# Editing a minibinder against a probable nicotinate-nucleotide adenylyltransferase

The starting design was a 93-residue minibinder that rested its second and third helices against a probable nicotinate-nucleotide adenylyltransferase from Betaproteobacteria. All structures and binding changes described here were computed, and none was observed in an experiment.

Target sequence: MNRLPPIGLLGGSFDPVHAGHLQLAQDAQAALGLAEVVFVPAGRPWQKDRVTPAADRMRMVERALSGHAGWRVDDCEIARPGPSYTIETLRDWRAQIGADRPLVWILGFDQLRQLDTWHRWEELTQCAHLAFAQRAGLAASALPPTVRDWIAARRGTPADLRNAPNGTVVEFAMRPIDCSATQLRQALAEDPSATALARCLPPDVLAYIRAHGLYSAQALPR

Starting binder: GDDDGDFDFSNLEDMSDAELLRMLRRLARRLERDGRAPSAANMDRFLRVLYARLWRRRRPGDEEARRLYLRFFLRYKEWRRRNGLDDDDDDRR

Predicted starting complex, target first:
Amino acid sequence: MNRLPPIGLLGGSFDPVHAGHLQLAQDAQAALGLAEVVFVPAGRPWQKDRVTPAADRMRMVERALSGHAGWRVDDCEIARPGPSYTIETLRDWRAQIGADRPLVWILGFDQLRQLDTWHRWEELTQCAHLAFAQRAGLAASALPPTVRDWIAARRGTPADLRNAPNGTVVEFAMRPIDCSATQLRQALAEDPSATALARCLPPDVLAYIRAHGLYSAQALPR
Amino acid sequence: GDDDGDFDFSNLEDMSDAELLRMLRRLARRLERDGRAPSAANMDRFLRVLYARLWRRRRPGDEEARRLYLRFFLRYKEWRRRNGLDDDDDDRR
Repeated sequence: MNRLPPIGLLGGSFDPVHAGHLQLAQDAQAALGLAEVVFVPAGRPWQKDRVTPAADRMRMVERALSGHAGWRVDDCEIARPGPSYTIETLRDWRAQIGADRPLVWILGFDQLRQLDTWHRWEELTQCAHLAFAQRAGLAASALPPTVRDWIAARRGTPADLRNAPNGTVVEFAMRPIDCSATQLRQALAEDPSATALARCLPPDVLAYIRAHGLYSAQALPR
Repeated sequence: GDDDGDFDFSNLEDMSDAELLRMLRRLARRLERDGRAPSAANMDRFLRVLYARLWRRRRPGDEEARRLYLRFFLRYKEWRRRNGLDDDDDDRR
């Protein structure tokens, strides 16, 4: 045995967390042999006019993870002063777990398409592996050429993740889930009691949203 | 600067964790009571030391200090926003 199973990190605003995030974590863990998945709520969502407090986002993720012993929440981005960049999150995690443990940053395909807009995005593999979910019907041609070529130079398989602490980019299959935080926020503003919301929102998360009036029409900009 | 009041930010790395925590409590009371904070440069330096010393270490028994740090940091960020001092930070970028 050369290395411990990888730790997976799943970043996002989680505003709110929904079935798509949970499915992504589950499929990544199974496909990549992850010891755990750690959800990392964003410190500052890029959409400034729609800011759900970090405490509420954290609580919703905690409720979504109830009963999932291998998954947890890390508030390091929420607590970190200064600019909130993924490369800094990965550097902090690498420092905490040491030089040898494989670390994997998990991406949805939409995040991958924008990867070249991230601060120092080419340096991410100096700290971790990257893993991205396949999108049915979408090929590498849907990616910017710079991202596509960068991935091709670093492509490996799930088995490769245990061979090094960082450096490999891996693709994995994900069951399609038609859930979107943006659509859910809009649907909640229109009718917070709609039974269709339960398709995408775990019961304890939906109960939290309703009890605290999150995403009401008064809370959203026009 | 004069915004710093009686607080001395020159020797943060030499302060013990207990001293840092006492300073945090004093700054939190000042922010709540007076609506005033030290200069942005000194607050950034202080918060980075607190993050490294009180937050990032995940020792058993540090839960209260970590909660106090997080509560203060989030309150300070909101105070900056309300006073038009907030810098736009990129998320994930």

The interface centered on target I78, A79, R80 and P81, where a helix runs into a loop. Binder L47, R48, Y51 and W55 met this stretch from helix 2, and Y69, L70, F73 and L74 met it from helix 3. Around them, binder R56, R58 and D86 formed salt bridges with target D92, D74 and R44, respectively.

Each mutant was made from the best design up to that point, called the parent sequence. Residues below belong to the binder unless marked as the target's.

## 1. Position 55

The edit W to Y at position 55 gave a mutant expected to be a stronger binder. On helix 2, tryptophan had lain against target D75 and A79. Tyrosine kept those contacts, reached target C76, and formed hydrogen bonds to target D75 and the target C76 backbone. A ring tipped with a hydroxyl apparently suited this partly polar patch, and Y55 was carried forward.

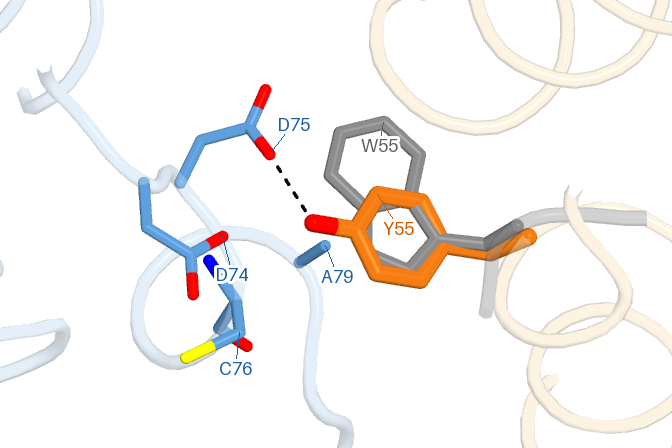
W to Y at position 55, with the old side chain in gray, the new one in orange, and target D74, D75, C76 and A79 in blue. Each close-up shows one of several predicted models, with close polar atoms joined by dashes; only those that persist from model to model count as bonds in the text.

## 2. Positions 88 and 92

With D to P at position 88 and R to D at position 92, the mutant was expected to bind about as well as the parent sequence. Both edits lay in the C-terminal tail. Proline gave up a salt bridge to target R44, D92 settled against target Y85, and neighboring R93 left target W46. These contacts either mattered little or offset one another. Neither edit was kept.

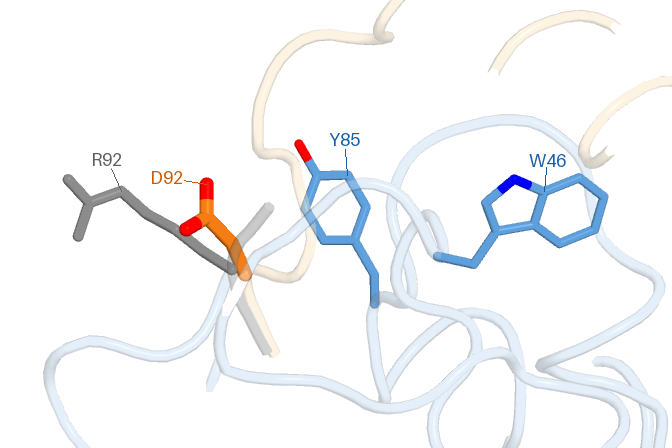
R to D at position 92, beside target W46 and Y85.

## 3. Positions 55 and 77

Combining Y to N at position 55 with K to M at position 77 was expected to make a weaker binder. Asparagine found a hydrogen bond to target D92 but lost the tyrosine's hold on target D75, C76 and A79. On helix 3, K77 had only grazed the target, and methionine made no lasting contact. The binder shifted, and the salt bridge from R56 to target D92 broke. Loss of the ring was the likelier cause, though the edits were not tested apart. The parent sequence stood.

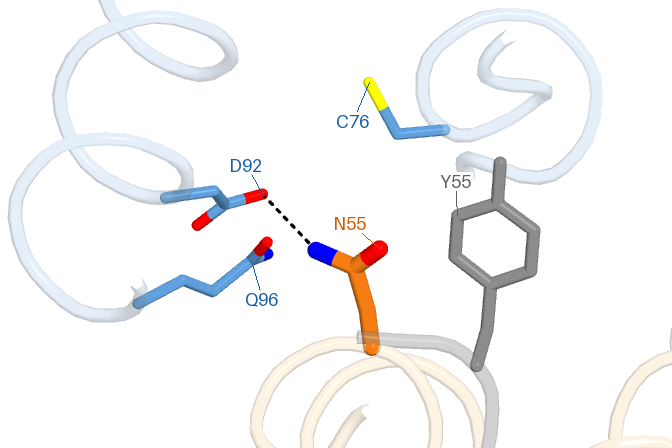
Y to N at position 55, with the old binder laid onto the new pose near target C76, D92 and Q96.

## 4. Positions 58, 74 and 81

This mutant carried R to Y at position 58, L to F at position 74 and R to V at position 81, and was expected to be a weaker binder. Loop residue 58 lost its salt bridge to target D74, although R56 took up that partner. F74 met target I78 much as leucine had. V81 touched target K48 and removed a positive charge from beside target R50, while Y55 slipped off target C76. The losses at 58 and 55 may have outweighed the gains, and the edits were dropped.

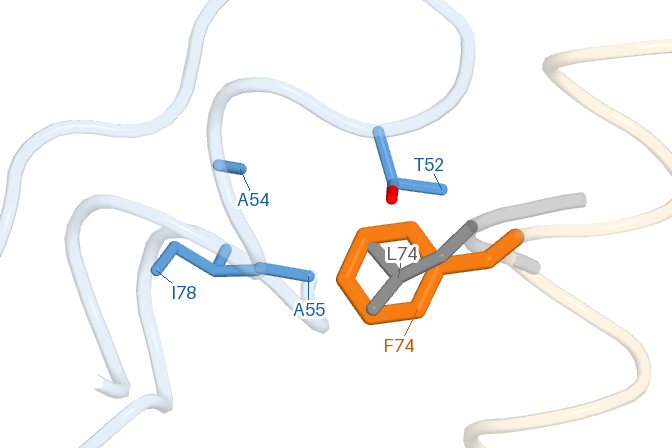
L to F at position 74, among target T52, A54, A55 and I78.

## 5. Positions 51, 55 and 93

Together, Y to W at position 51, Y to R at position 55 and R to I at position 93 were expected to produce a far weaker binder. The tyrosines had covered the center of the site and donated or accepted hydrogen bonds there, while terminal R93 had reached target W46, T86 and W118. The mutant could not be placed reliably on the target, so its contacts were unknown. A bulkier ring at 51 and a flexible charge at 55 plausibly disrupted the central fit. Nothing was carried forward.

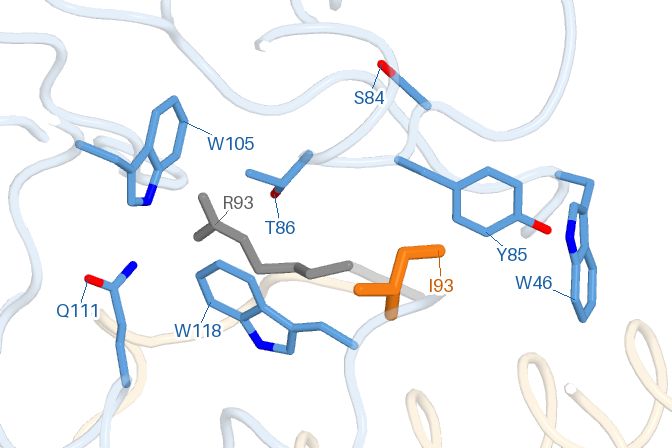
R to I at position 93, with target residues including W46, Y85, T86 and W118.

## 6. Positions 71, 73 and 81

After R to D at position 71, F to Y at position 73 and R to F at position 81, the design was expected to be a stronger binder. All lay on helix 3. Y73 stayed against target A79, R80 and P81 and added a hydrogen bond to the target R80 backbone. F81 leaned on target R50, replacing a close approach of like charges. Position 71 had no stable contact before or after. Both the new hydrogen bond and the relief of repulsion could have helped, and all three edits entered the parent sequence.

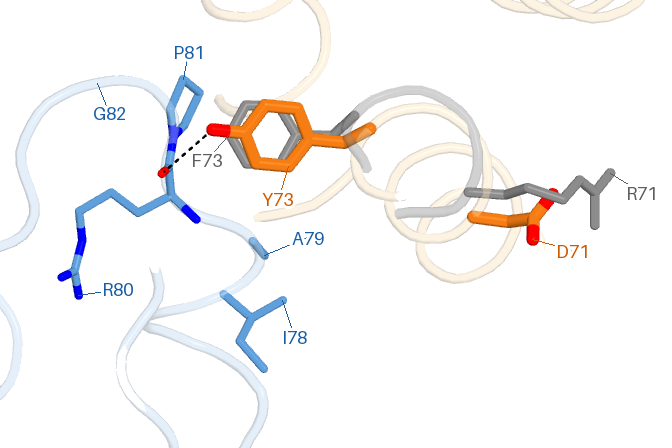
F to Y at position 73 and R to D at position 71, with target I78 through G82.

## 7. Positions 47 and 51

The pair L to D at position 47 and Y to L at position 51 was expected to yield a much weaker binder. L47 had brushed target P81, and Y51 had spread across target A79, R80 and P81. No dependable bound arrangement emerged for the mutant. Leucine may have been too small to replace the ring, and aspartate would be costly to strip of water beside a nonpolar proline. Both edits were discarded.

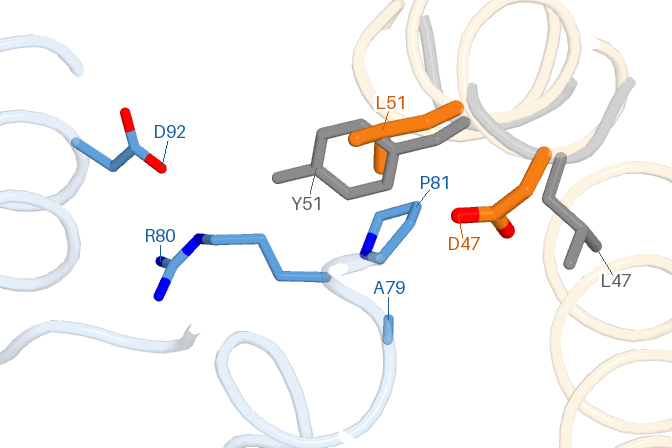
Y to L at position 51 and L to D at position 47, with the mutant laid onto the earlier pose near target A79, R80, P81 and D92.

## 8. Positions 69, 90 and 93

A mutant with Y to V at position 69, D to E at position 90 and R to V at position 93 was expected to be a far weaker binder. Y69 had rested on target A79 and hydrogen-bonded to its backbone, a bond that a valine side chain cannot make. In the tail, D90 had been marginal and R93 had met target T86 and W118. The mutant's placement was too uncertain to show new contacts, leaving the loss of Y69 a plausible but unproven cause. The parent sequence was retained.

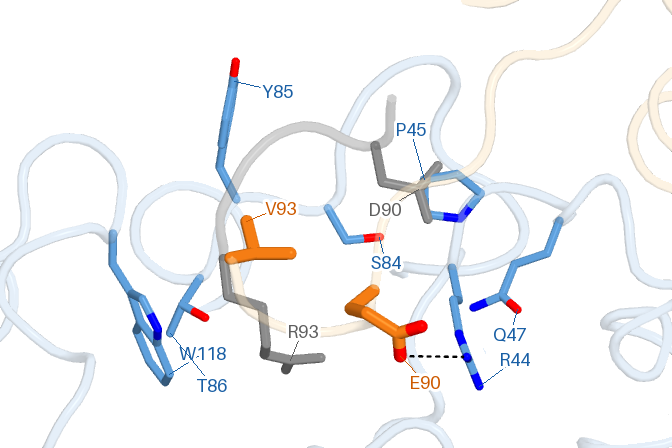
R to V at position 93 and D to E at position 90, with target residues including R44, P45, T86 and W118.

## 9. Positions 48, 89 and 90

The edits R to V at position 48, D to Q at position 89 and D to I at position 90 left expected binding about the same. The shorter valine on helix 2 only skimmed target P81, and position 89 remained peripheral. I90 gained nonpolar contact with target W46 and K48, perhaps balancing the loss at 48. The edits were not adopted.

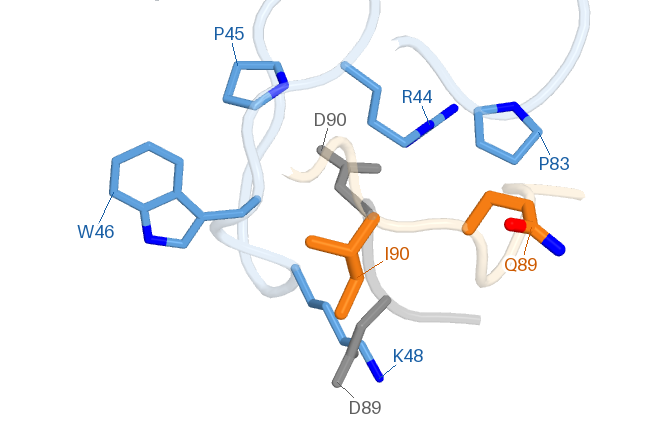
D to I at position 90 and D to Q at position 89, near target R44, P45, W46, K48 and P83.

## 10. Positions 58, 69 and 82

With R to K at position 58, Y to N at position 69 and R to V at position 82, the mutant was expected to be a much weaker binder. Lysine stayed against target Q96 and paired with target D74, and position 82 remained off the interface. N69, however, no longer held target A79, and Y73 lost its hydrogen bond to the target R80 backbone. Added contacts from Y51 evidently did not compensate. Like mutant 8, this pointed toward Y69 without isolating it, and the edits were set aside.

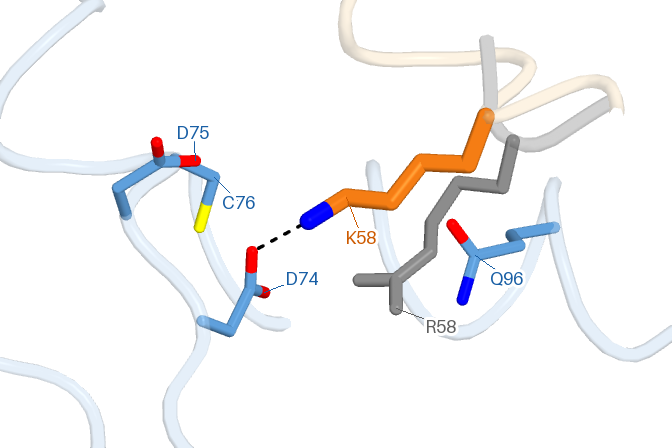
R to K at position 58, with the old binder laid onto the new pose near target D74, D75, C76 and Q96.

## 11. Positions 55, 73 and 93

Changing Y to M at position 55, Y to S at position 73 and R to A at position 93 was expected to give a far weaker binder. No trustworthy complex was obtained. Methionine lacks the hydroxyl that had bonded to target D75, serine is probably too short to span target A79 through P81, and alanine offers little surface to target W118. Removing central rings from both helices was the likeliest explanation. The parent sequence stayed as it was.

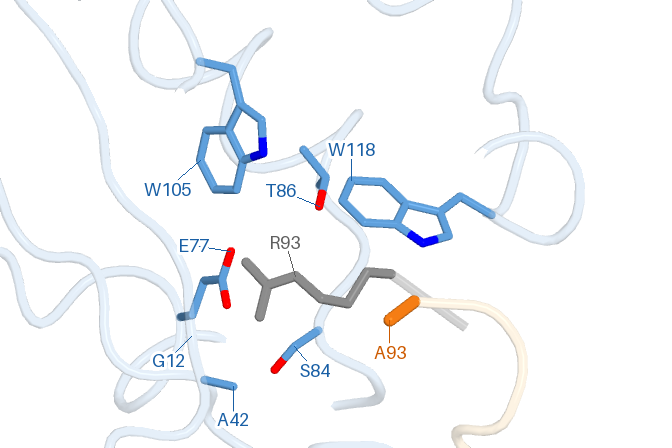
R to A at position 93, with target residues including S84, T86, W105 and W118.

## 12. Positions 87, 88 and 91

The tail edits D to S at position 87, D to E at position 88 and D to H at position 91 were expected to make a stronger binder. Neither S87 nor E88 engaged the target steadily. D91 had only brushed target W46 and Y85, whereas histidine lay against target W46. Its ring may have been a better partner for tryptophan than a carboxylate was. All three edits were carried forward.

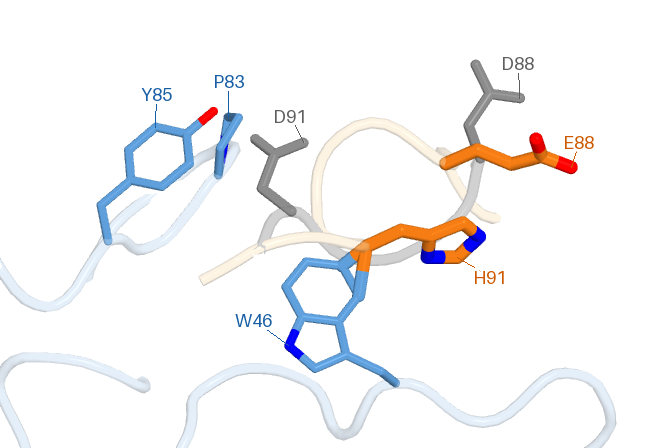
D to H at position 91 and D to E at position 88, with target W46, P83 and Y85.

## 13. Position 87

The reversal S to D at position 87 made no appreciable difference to expected binding. Neither residue held on to the target, although R92 gained contact with target P83. This suggested that the preceding gain owed more to position 88 or 91 than to serine. The parent sequence kept S87.

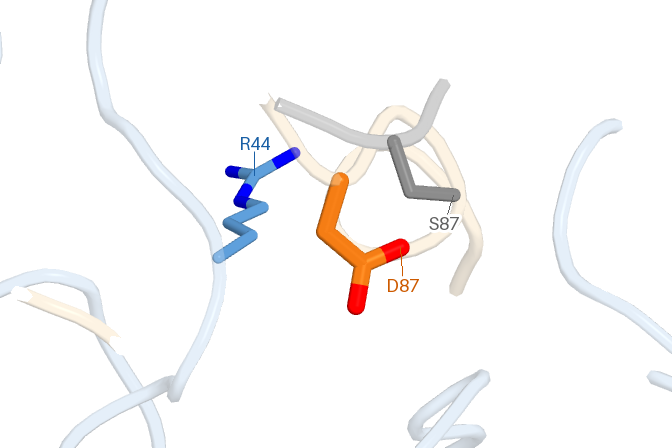
S to D at position 87, with target R44.

## 14. Positions 47 and 75

The mutant bearing L to F at position 47 and R to S at position 75 was expected to be a stronger binder. Like leucine, F47 sat against target P81, and aromatic faces often pair well with proline rings. Position 75 on helix 3 had no lasting contact either way. The binder also shifted: Y51 gained hydrogen bonds to target R80 and the target C76 backbone, while Y55 traded its bond to that backbone for one from its own backbone to target Q96. The benefit may have come from this reseating, and both edits were kept.

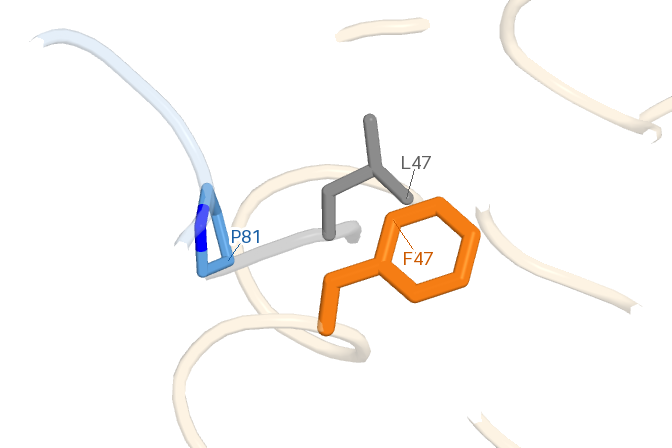
L to F at position 47, beside target P81.

## 15. Position 93

With R to M at position 93, the mutant was expected to be about as strong a binder as the parent sequence. The backbone hydrogen bond to target H119 survived, and methionine's added contact with target W118 brought no clear benefit. Arginine thus seemed dispensable here, hinting that mutants 5, 8 and 11 had suffered mainly from their tyrosine edits. R93 remained.

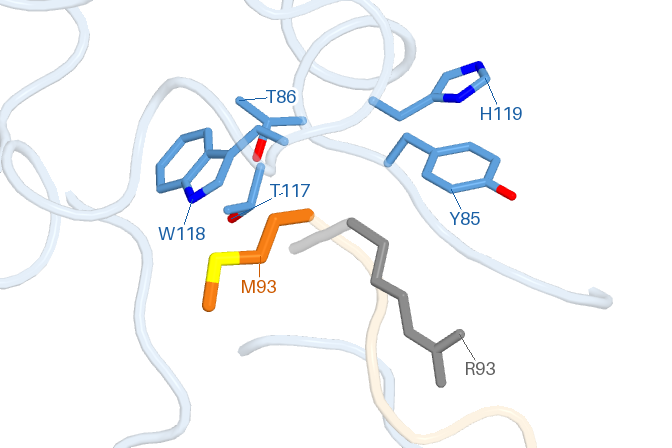
R to M at position 93, among target Y85, T86, T117, W118 and H119.

## 16. Positions 77, 87 and 91

Introducing K to S at position 77, S to V at position 87 and H to V at position 91 was expected to leave a far weaker binder. S77 lost a glancing contact with target W46, V87 grazed target K48, and V91 retained only target P45 among histidine's faint contacts. Such small local changes did not explain the size of the drop. The effect may have been indirect, since Y51 and Y55 lost the hydrogen bonds gained in mutant 14. The edits were rejected.

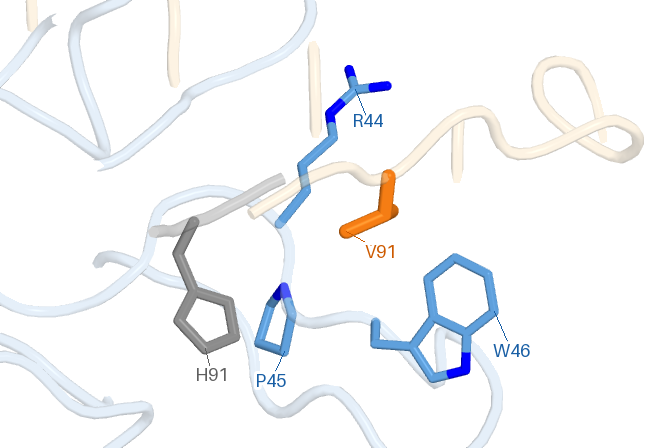
H to V at position 91, with the old binder laid onto the new pose near target R44, P45 and W46.

## 17. Positions 55 and 78

The edits Y to L at position 55 and E to D at position 78 gave a mutant expected to be a much weaker binder. Leucine scarcely reached target A79 and lost target D75 and C76, while D78 on helix 3 merely brushed target P53. The binder moved, and Y51 lost its hydrogen bonds to target C76 and R80. A nonpolar side chain alone seemed insufficient at 55, and neither edit was kept.

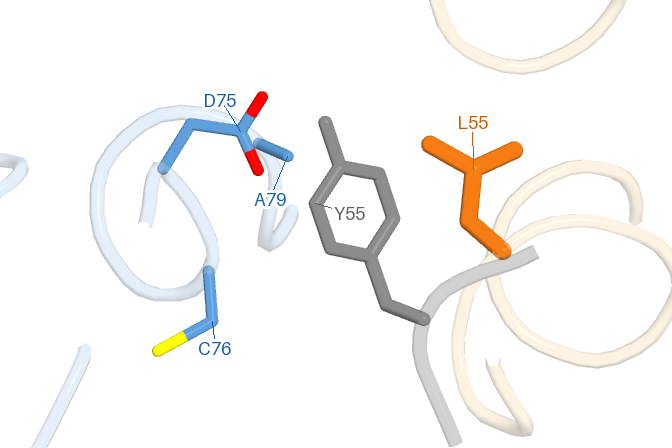
Y to L at position 55, with target D75, C76 and A79.

## The resulting design and what the target favors

The best design overall was mutant 14, which was expected to be a far stronger binder than the starting design. It combined the edits of mutants 1, 6, 12 and 14, giving F47, Y55, D71, Y73, S75, F81, S87, E88 and H91.

Final binder: GDDDGDFDFSNLEDMSDAELLRMLRRLARRLERDGRAPSAANMDRFFRVLYARLYRRRRPGDEEARRLYLDFYLSYKEWRFRNGLDSEDDHRR

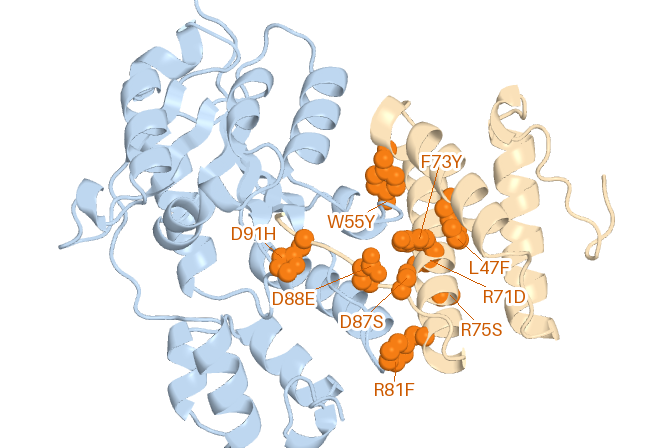
The whole final complex, with the target in pale blue, the binder in pale orange, and side chains that differ from the start as orange spheres.

The predictions favored tyrosines at binder positions 51, 55, 69 and 73, whose rings covered the stretch from target D75 to P81 while forming hydrogen bonds, often to its backbone. Only the benefit of Y55 was isolated by a single edit, but every mutant that removed one of these tyrosines was expected to be a weaker binder.

Around this core, the favored design placed nonpolar side chains: F47 on target P81, L70 and L74 on target I78, and F81 on target W46 and Q47. Positive charges at 56 and 58 complemented target D92 and D74. The tail tolerated several substitutions, although K77 on helix 3 and tail residues S87 and H91 fared badly when replaced together.

The predictions argued against small, aliphatic or charged replacements for the central tyrosines and, less certainly, against an acid at 47 or a positive charge at 81. Above all, they favored aromatic side chains that could both cover this surface and hydrogen-bond to it.